The chemical problem at this site on the TIGR02281 family clan AA aspartic protease, a bacterial protein, is that nonpolar side chains are interspersed with loops rich in glycine and alanine. A binder has to cover the greasy patches without stranding the polar groups beside them. The structures and binding changes below all came from computation, and none was observed in an experiment.

Target sequence: MPLDGTGGAWRVRATLDGSMTGLFLVDTGASLCVLSPAVARRLSLAPGGKAQLQTANGIVTAPLVRLRTVDVGGNRARDVLAVVHAAVPPPLDGIIGLSFLDNFTYSVDPRRHTLRLR

Starting minibinder: RRRVSYAIAFRGRRGGEEPFPVTVLLFESDRLLSREELERIIERWRRRLRERYPDVELEAEVFYGVQ

Computed backbone of the complex, before any changes:
């Protein structure tokens, strides 16, 4: 999925674990993806620990989960880490962060889809 | 006792170029915030972001939901 879309805040559709397609915002400043609790329940994700998440309310500790796969526009990553947090508002299902994006920045020519600020 | 979830998405643009995502602020509030209150939050964070991105025009989009 190209990250150079037009309009909006780069809203993307992502398919999680090959079974659920949702609406996500892209955040290049987020270390991990973020999922709403409803998404985690729908996918029956079991926490494997906790991680810290920076919010505008401050740093919170949130359940850490692992997605088997995440696919954005035909670009699939495996074993993607995410945290679960209730602050994800509708209509969003979550945030796509570096735990997904770094798979493609590392494995794809960065000059085609560089995140460098100019 | 209403809980309101917010996401404020910041998008940047350097003259003539395609916009790019900068950051997304997530937070909760015990009440629905007014437009004025949201604008104050946006402006506070825009100032912080300008320090890291001095030549970037910053746009904000707000998403919210009442629980």
């Amino acid at each position: 999925m190209p990250l150079d879309g037009t309009g909006g805040a780069w809203r993307v559709r992502a398919t999680l674990d090959g079974s659920m397609t949702g609406l996500f915002l892209v955040d290049t400043g987020a270390s991990l993806c973020v999922l709403s609790p409803a998404v985690a329940r729908r996918l029956s994700l079991a926490p494997g620990g906790k991680a810290q998440l920076q919010t505008a309310n401050g740093i919170v500790t949130a359940p850490l989960v692992r997605l088997r796969t995440v696919d954005v526009g035909g670009n699939r990553a495996r074993d993607v880490l995410a945290v679960v947090h209730a602050a994800v508002p509708p209509p969003l299902d979550g945030i796509i962060g570096l735990s997904f994006l770094d798979n493609f920045t590392y494995s794809v020519d960065p000059r085609r889809h560089t995140l460098r600020l100019r | 006792r209403r809980r309101v979830s917010y996401a404020i998405a910041f998008r940047g643009r350097r003259g003539g170029e395609e916009p790019f995502p900068v950051t997304v602020l997530l937070f909760e509030s015990d009440r629905l915030l007014s437009r004025e209150e949201l604008e104050r939050i946006i402006e506070r964070w825009r100032r912080r972001l300008r320090e890291r991105y001095p030549d970037v025009e910053l746009e904000a989009e707000v998403f919210y939901g009442v629980q």

The 67-residue binder met the target mainly through three strands and a loop. Its second strand ran past the target's Asp27, Ala56 and Asn57, the first and third flanked the target's Leu25 and Pro89, and the loop reached the target's Trp10. Each variant was compared with the parent, meaning the best design up to that point.

Leu26Gln, in the binder's second strand, was predicted to weaken binding sharply. Leu26 had rested against the target's Ala87, Val88 and Ile95 while its backbone paired with Ala56. With glutamine, no reliable complex emerged, plausibly because an amide is poorly compensated for losing water in such nonpolar surroundings.

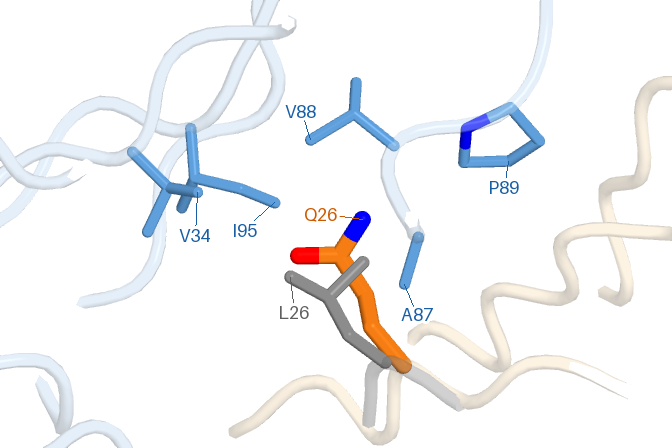
Leu26Gln laid onto the parent's pose near the target's Ala87, Val88 and Ile95, with the old side chain gray, the new one orange and target residues blue. Dashes in these pictures mark polar contacts in a single prediction; the description keeps to bonds found in a majority of the models.

Glu18Leu and Leu26Ile together were predicted to weaken binding. In the loop, Glu18 had only grazed the target's Asp4, whereas leucine lay against Pro110 and His113. Ile26 kept the Ala56 backbone bond and touched Thr55 and Ala87, but missed Val88 and Ile95. That loss is a reasonable suspect, although the pairing leaves the blame unsettled.

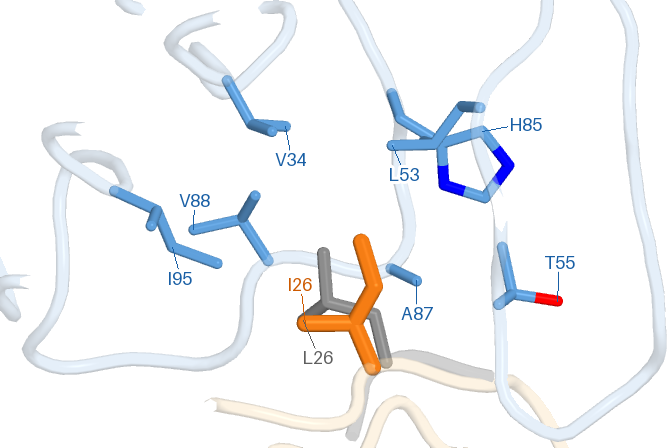
Leu26Ile with the target's Thr55, Ala87, Val88 and Ile95.

Glu18Ala left predicted binding about the same. A glancing contact with the target's Asp4 became a glancing contact with His113, suggesting that the glutamate contributed little in this pose. The parent was retained.

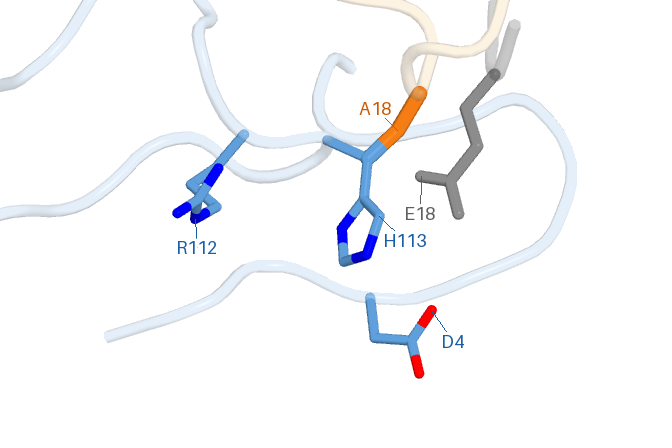
Glu18Ala near the target's Asp4, Arg112 and His113.

Combining Arg11Leu with Val24Ile was predicted to weaken binding greatly. The binder's Arg11, in the first strand, had hydrogen-bonded to the backbone of the target's Gly7 and Gly8 and formed a salt bridge with the binder's own Glu61. Val24, in the second strand, had sat against the target's Leu25, Asp27 and Ile95. The variant could not be placed with confidence, and either lost polar bonds or crowding by isoleucine could have been responsible.

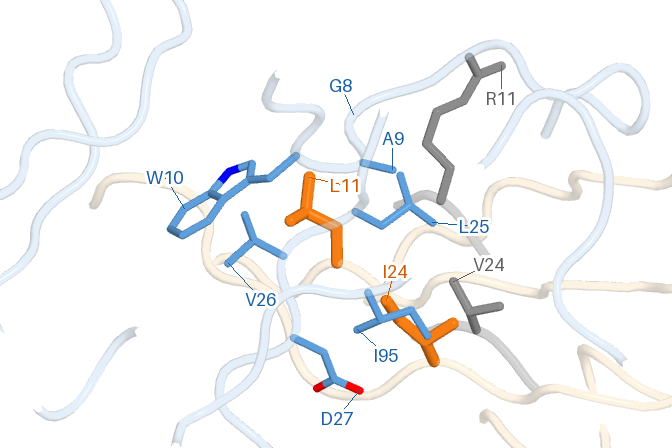
Val24Ile and Arg11Leu with the target's Gly8, Leu25, Asp27 and Ile95.

With Leu26Phe, binding was predicted to weaken severely. Leucine's contacts with the target's Ala87, Val88 and Ile95 gave way to an uncertain pose. Since phenylalanine is also hydrophobic, greasiness alone was apparently insufficient, and the rigid ring may have been too bulky.

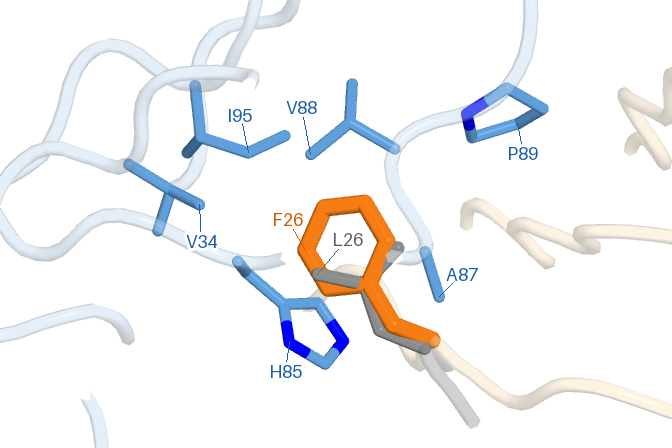
Leu26Phe among the target's Val34, Ala87, Val88 and Ile95.

Phe63Lys, in the third strand, was predicted to weaken binding by a wide margin. The phenyl ring had covered the target's Leu25, Pro91 and Leu92, and the lysine variant had no dependable binding mode. A flexible, charged chain is presumably a poor cover for that nonpolar patch.

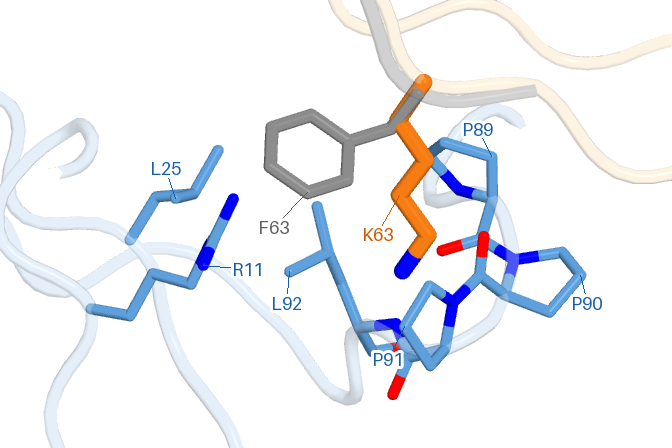
Phe63Lys laid onto the parent's pose beside the target's Leu25, Pro91 and Leu92.

The loop mutation Pro21Glu was predicted to weaken binding substantially. Like proline, glutamate touched the target's Trp10 and Val26, and it added a hydrogen bond to the Trp10 backbone. However, the binder's Leu26 came away from Ala87 and Val88. Proline restricts the backbone, so replacing it may have shifted the strand that follows, at a cost the new bond could not repay.

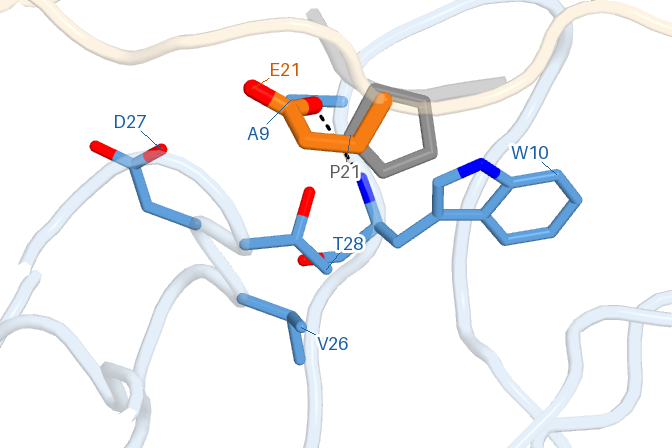
Pro21Glu next to the target's Trp10 and Val26.

For Phe63His, the prediction was much weaker binding. Where phenylalanine had lain on the target's Leu25, Pro91 and Leu92, histidine only brushed Ala9, Arg11, Leu25 and Pro89. The binder gained hydrogen bonds from Val22 to the target's Gly29 and from Thr23 to Asp27, but its Leu26 lost Ala87 and Val88, and its Glu61 lost the salt bridge. Together with the lysine result, this suggests that position 63 needed a nonpolar face, which a smaller, polar ring did not supply.

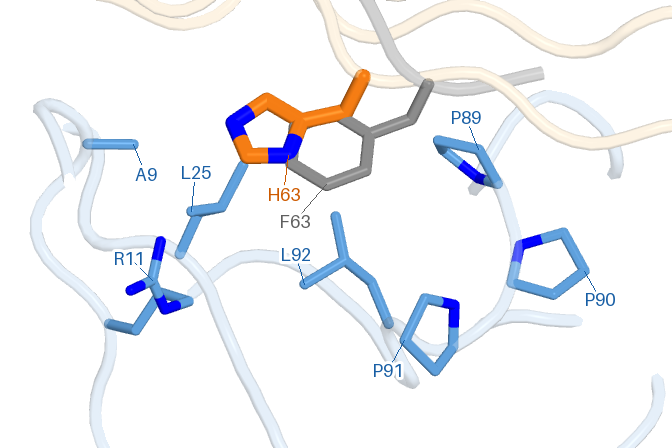
Phe63His with the target's Leu25, Pro89, Pro91 and Leu92.

Pro21Leu was predicted to weaken binding. The binder adopted a different pose, and proline's contacts with the target's Trp10 and Val26 were replaced by faint ones with Gly8, Ala9, Leu25 and Leu92. Both a charged and a nonpolar replacement had now fared worse, which points to proline's shape as the useful property.

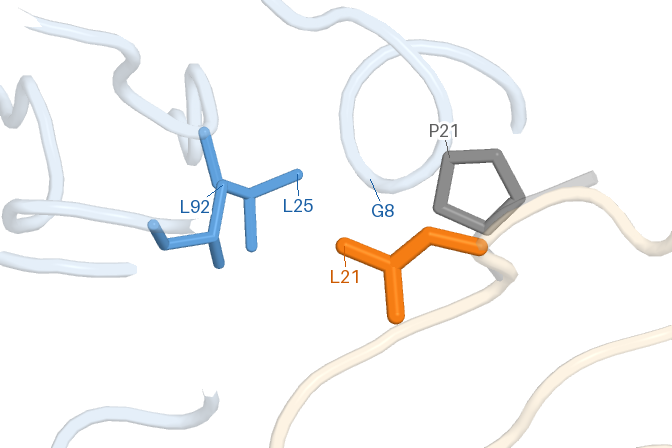
Pro21Leu near the target's Gly8, Leu25 and Leu92, with the old binder laid onto the new pose.

Pro19Val with Val22Ala was predicted to strengthen binding, and this variant became the parent. Position 19, in the loop, gave up its backbone hydrogen bond to the target's Trp10 and kept no consistent contact. At the start of the second strand, Val22 had skimmed Asp27, Thr28 and Gly29, whereas Ala22 touched Trp10 and hydrogen-bonded through its backbone to Thr28. The binder's Glu18 also reached Trp10, and its Leu26 traded Ala87 for Val34. A smaller side chain may have let the strand approach more closely, but neither mutation was tested alone.

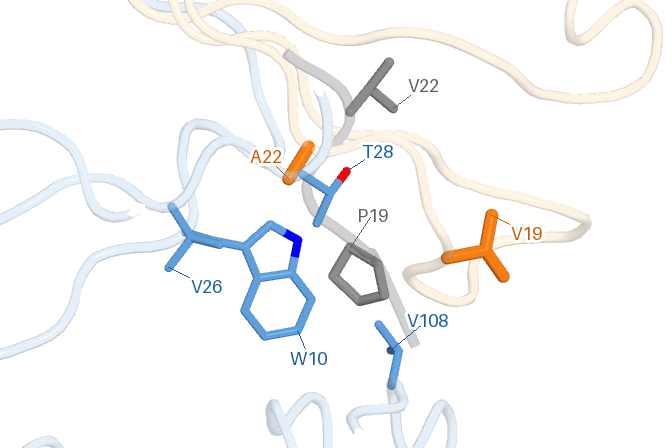
Val22Ala and Pro19Val near the target's Trp10, Val26 and Thr28, with the old binder laid onto the new pose.

On this parent, Glu28Gln was predicted to weaken binding markedly. Glu28, in the second strand, had touched the target's Ala87 and made a backbone hydrogen bond to Asn57. Glutamine touched Ala86 and Ala87 but lacked that bond, and the binder's Ala9, Leu26 and Glu61 lost contacts too. The contacts do not show why removing a charge should cost so much.

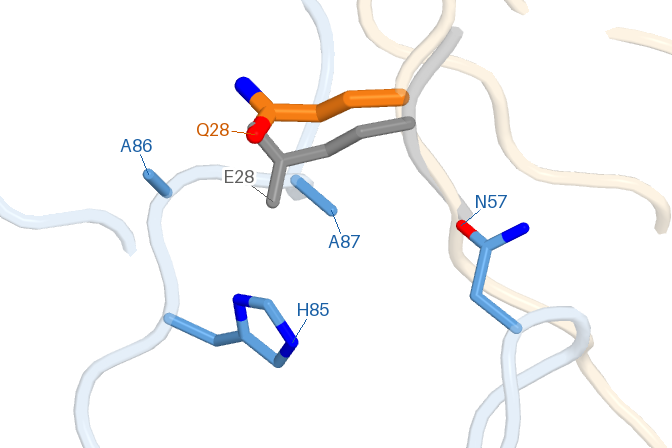
Glu28Gln with the target's Asn57, Ala86 and Ala87.

Glu39Ser made no appreciable difference to predicted binding and was not carried forward. Neither residue at this helix position kept contact with the target, which fits the neutral result.

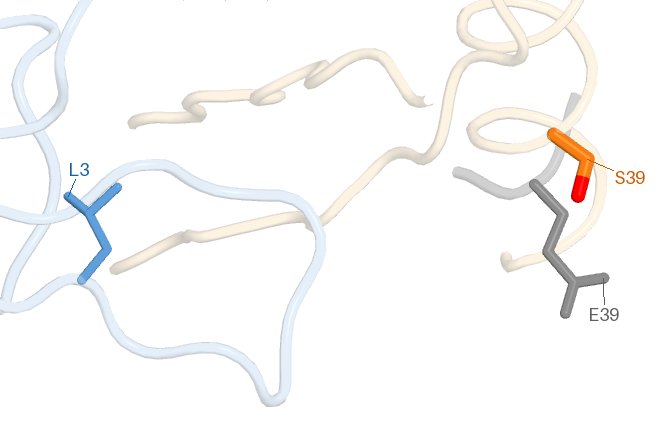
Glu39Ser with the target's Leu3.

The pair Ala9Ser and Ala60Gln was predicted to weaken binding. In the first strand, the binder's Ala9 had touched the target's Ala9, while serine touched Leu25 instead. In the third, Gln60 reached the target's Leu3, where alanine had no lasting contact. The binder's Phe20 gained Trp10, but its Glu61 and Phe63 lost the target's Gly8 and Ala9, respectively. A hydroxyl beside leucine may have been unfavorable, though Gln60 could also have been the cause.

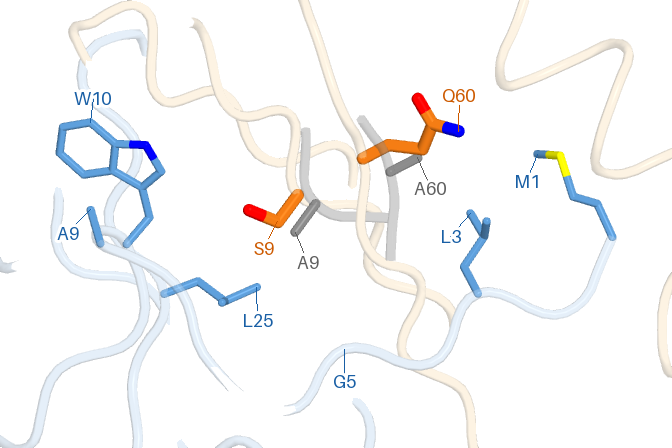
Ala9Ser and Ala60Gln near the target's Leu3, Ala9 and Leu25.

Leu26Val was predicted to weaken binding heavily. The backbone bond to the target's Ala56 survived, but valine touched Ala87 in place of Val34, Val88 and Ile95. Like isoleucine, it branches close to the backbone, and it probably could not reach as deep as leucine.

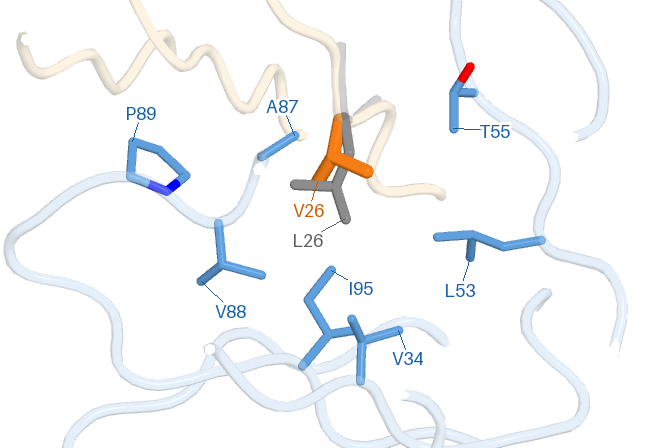
Leu26Val among the target's Val34, Ala87, Val88 and Ile95.

A large weakening of binding was predicted for Ala7Gly with Glu61Arg. The binder's Ala7, in the first strand, had rested on the target's Pro89, and Glu61, in the third, had touched the target's Gly8 and held a salt bridge with Arg11. No trustworthy pose remained. Glycine removes a methyl group and loosens a strand, while arginine reverses the charge, so either could have done the damage.

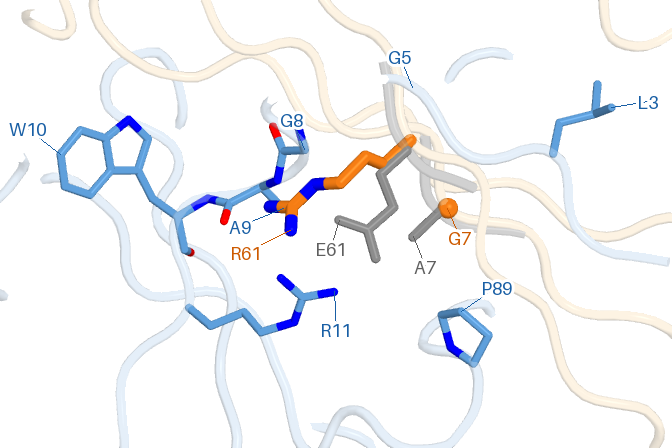
Glu61Arg and Ala7Gly laid onto the parent's pose near the target's Gly8, Arg11 and Pro89.

Glu18Asp was predicted to strengthen binding and gave the next parent. Glutamate had leaned on the target's Trp10 and His113, whereas aspartate hydrogen-bonded to His113. The shorter chain may have positioned its carboxylate better, even though the binder's Leu26 lost contact with Val34.

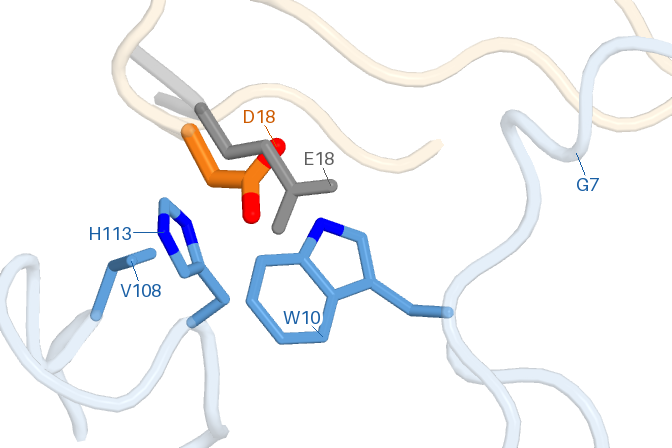
Glu18Asp with the target's Trp10 and His113.

Tried again with Asp18 present, Glu28Gln was predicted to weaken binding considerably. Contact with the target's Ala87 remained, but the bond to Asn57 vanished again, and the binder's Phe20 and Ala22 lost Ser107 and Trp10, respectively. The repeat suggests that glutamate helped hold the overall pose, by a mechanism that stayed unclear.

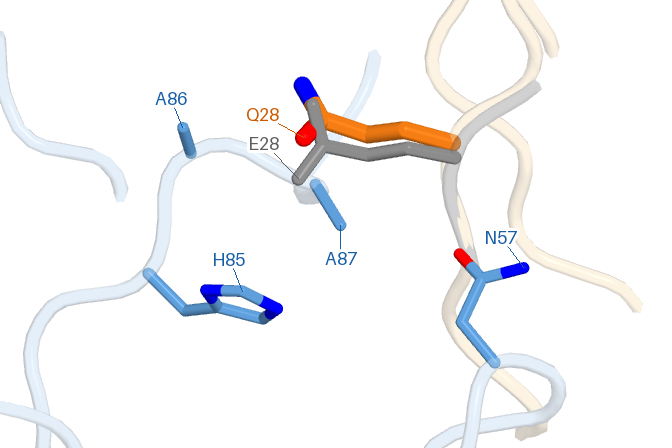
Glu28Gln beside the target's Asn57, His85 and Ala87.

Ala9Met was predicted to strengthen binding and was kept. Alanine had touched only the target's Ala9, while methionine extended to Gly7, Trp10 and Leu25. The binder's Asp18 gained a hydrogen bond to the target's Ala9 backbone and its Leu26 regained Val34, although its Arg11 lost the bond to Gly7 and contacts with Gly8 and Trp10. A long, flexible, nonpolar side chain probably filled space that alanine had left open.

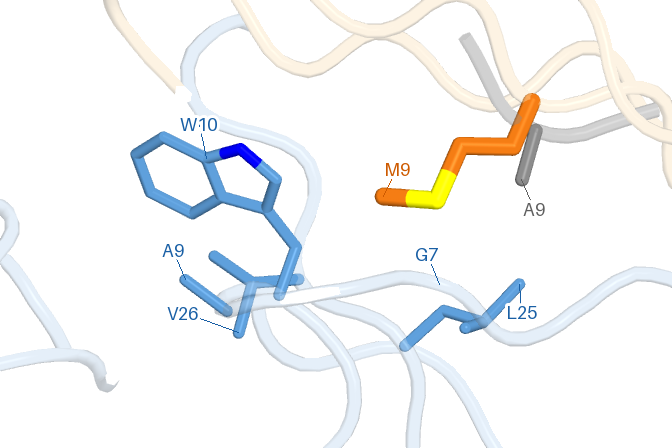
Ala9Met with the target's Gly7, Trp10 and Leu25.

The best design therefore carried Ala9Met, Glu18Asp, Pro19Val and Val22Ala. It had a confidently modelled interface and was predicted to bind much more strongly than the starting binder.

Final minibinder: RRRVSYAIMFRGRRGGEDVFPATVLLFESDRLLSREELERIIERWRRRLRERYPDVELEAEVFYGVQ

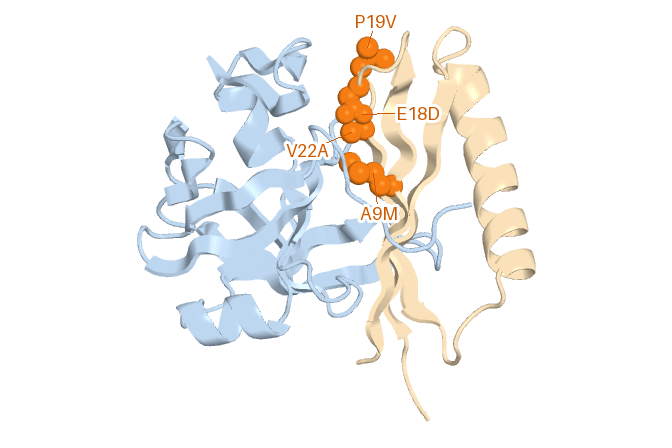
The whole final complex, with the target pale blue, the binder pale orange and side chains that differ from the start as orange spheres.

For this target, the predictions favor a binder strand hydrogen-bonded through its backbone to the target's Thr28, Asp27, Ala56 and Asn57, from positions 22, 24, 26 and 28. They favor leucine at 26 against the target's Val34, Val88 and Ile95, phenylalanine at 63 over Leu25 and Leu92, and methionine at 9 between Trp10 and Leu25. Among the polar positions, they prefer aspartate at 18 and glutamate at 28. Proline is favored at 21, as is the combination of Val19 and Ala22. The binder's Ala7, Arg11, Val24 and Glu61 are sensible to keep, although they were only changed in pairs, while helix position 39 appeared tolerant.

The predictions argue against polar or charged residues at 26 and 63, aromatic or beta-branched ones at 26, and an amide in place of Glu28. They also caution against accepting a new hydrogen bond when it comes at the expense of the nonpolar contacts that seat the binder.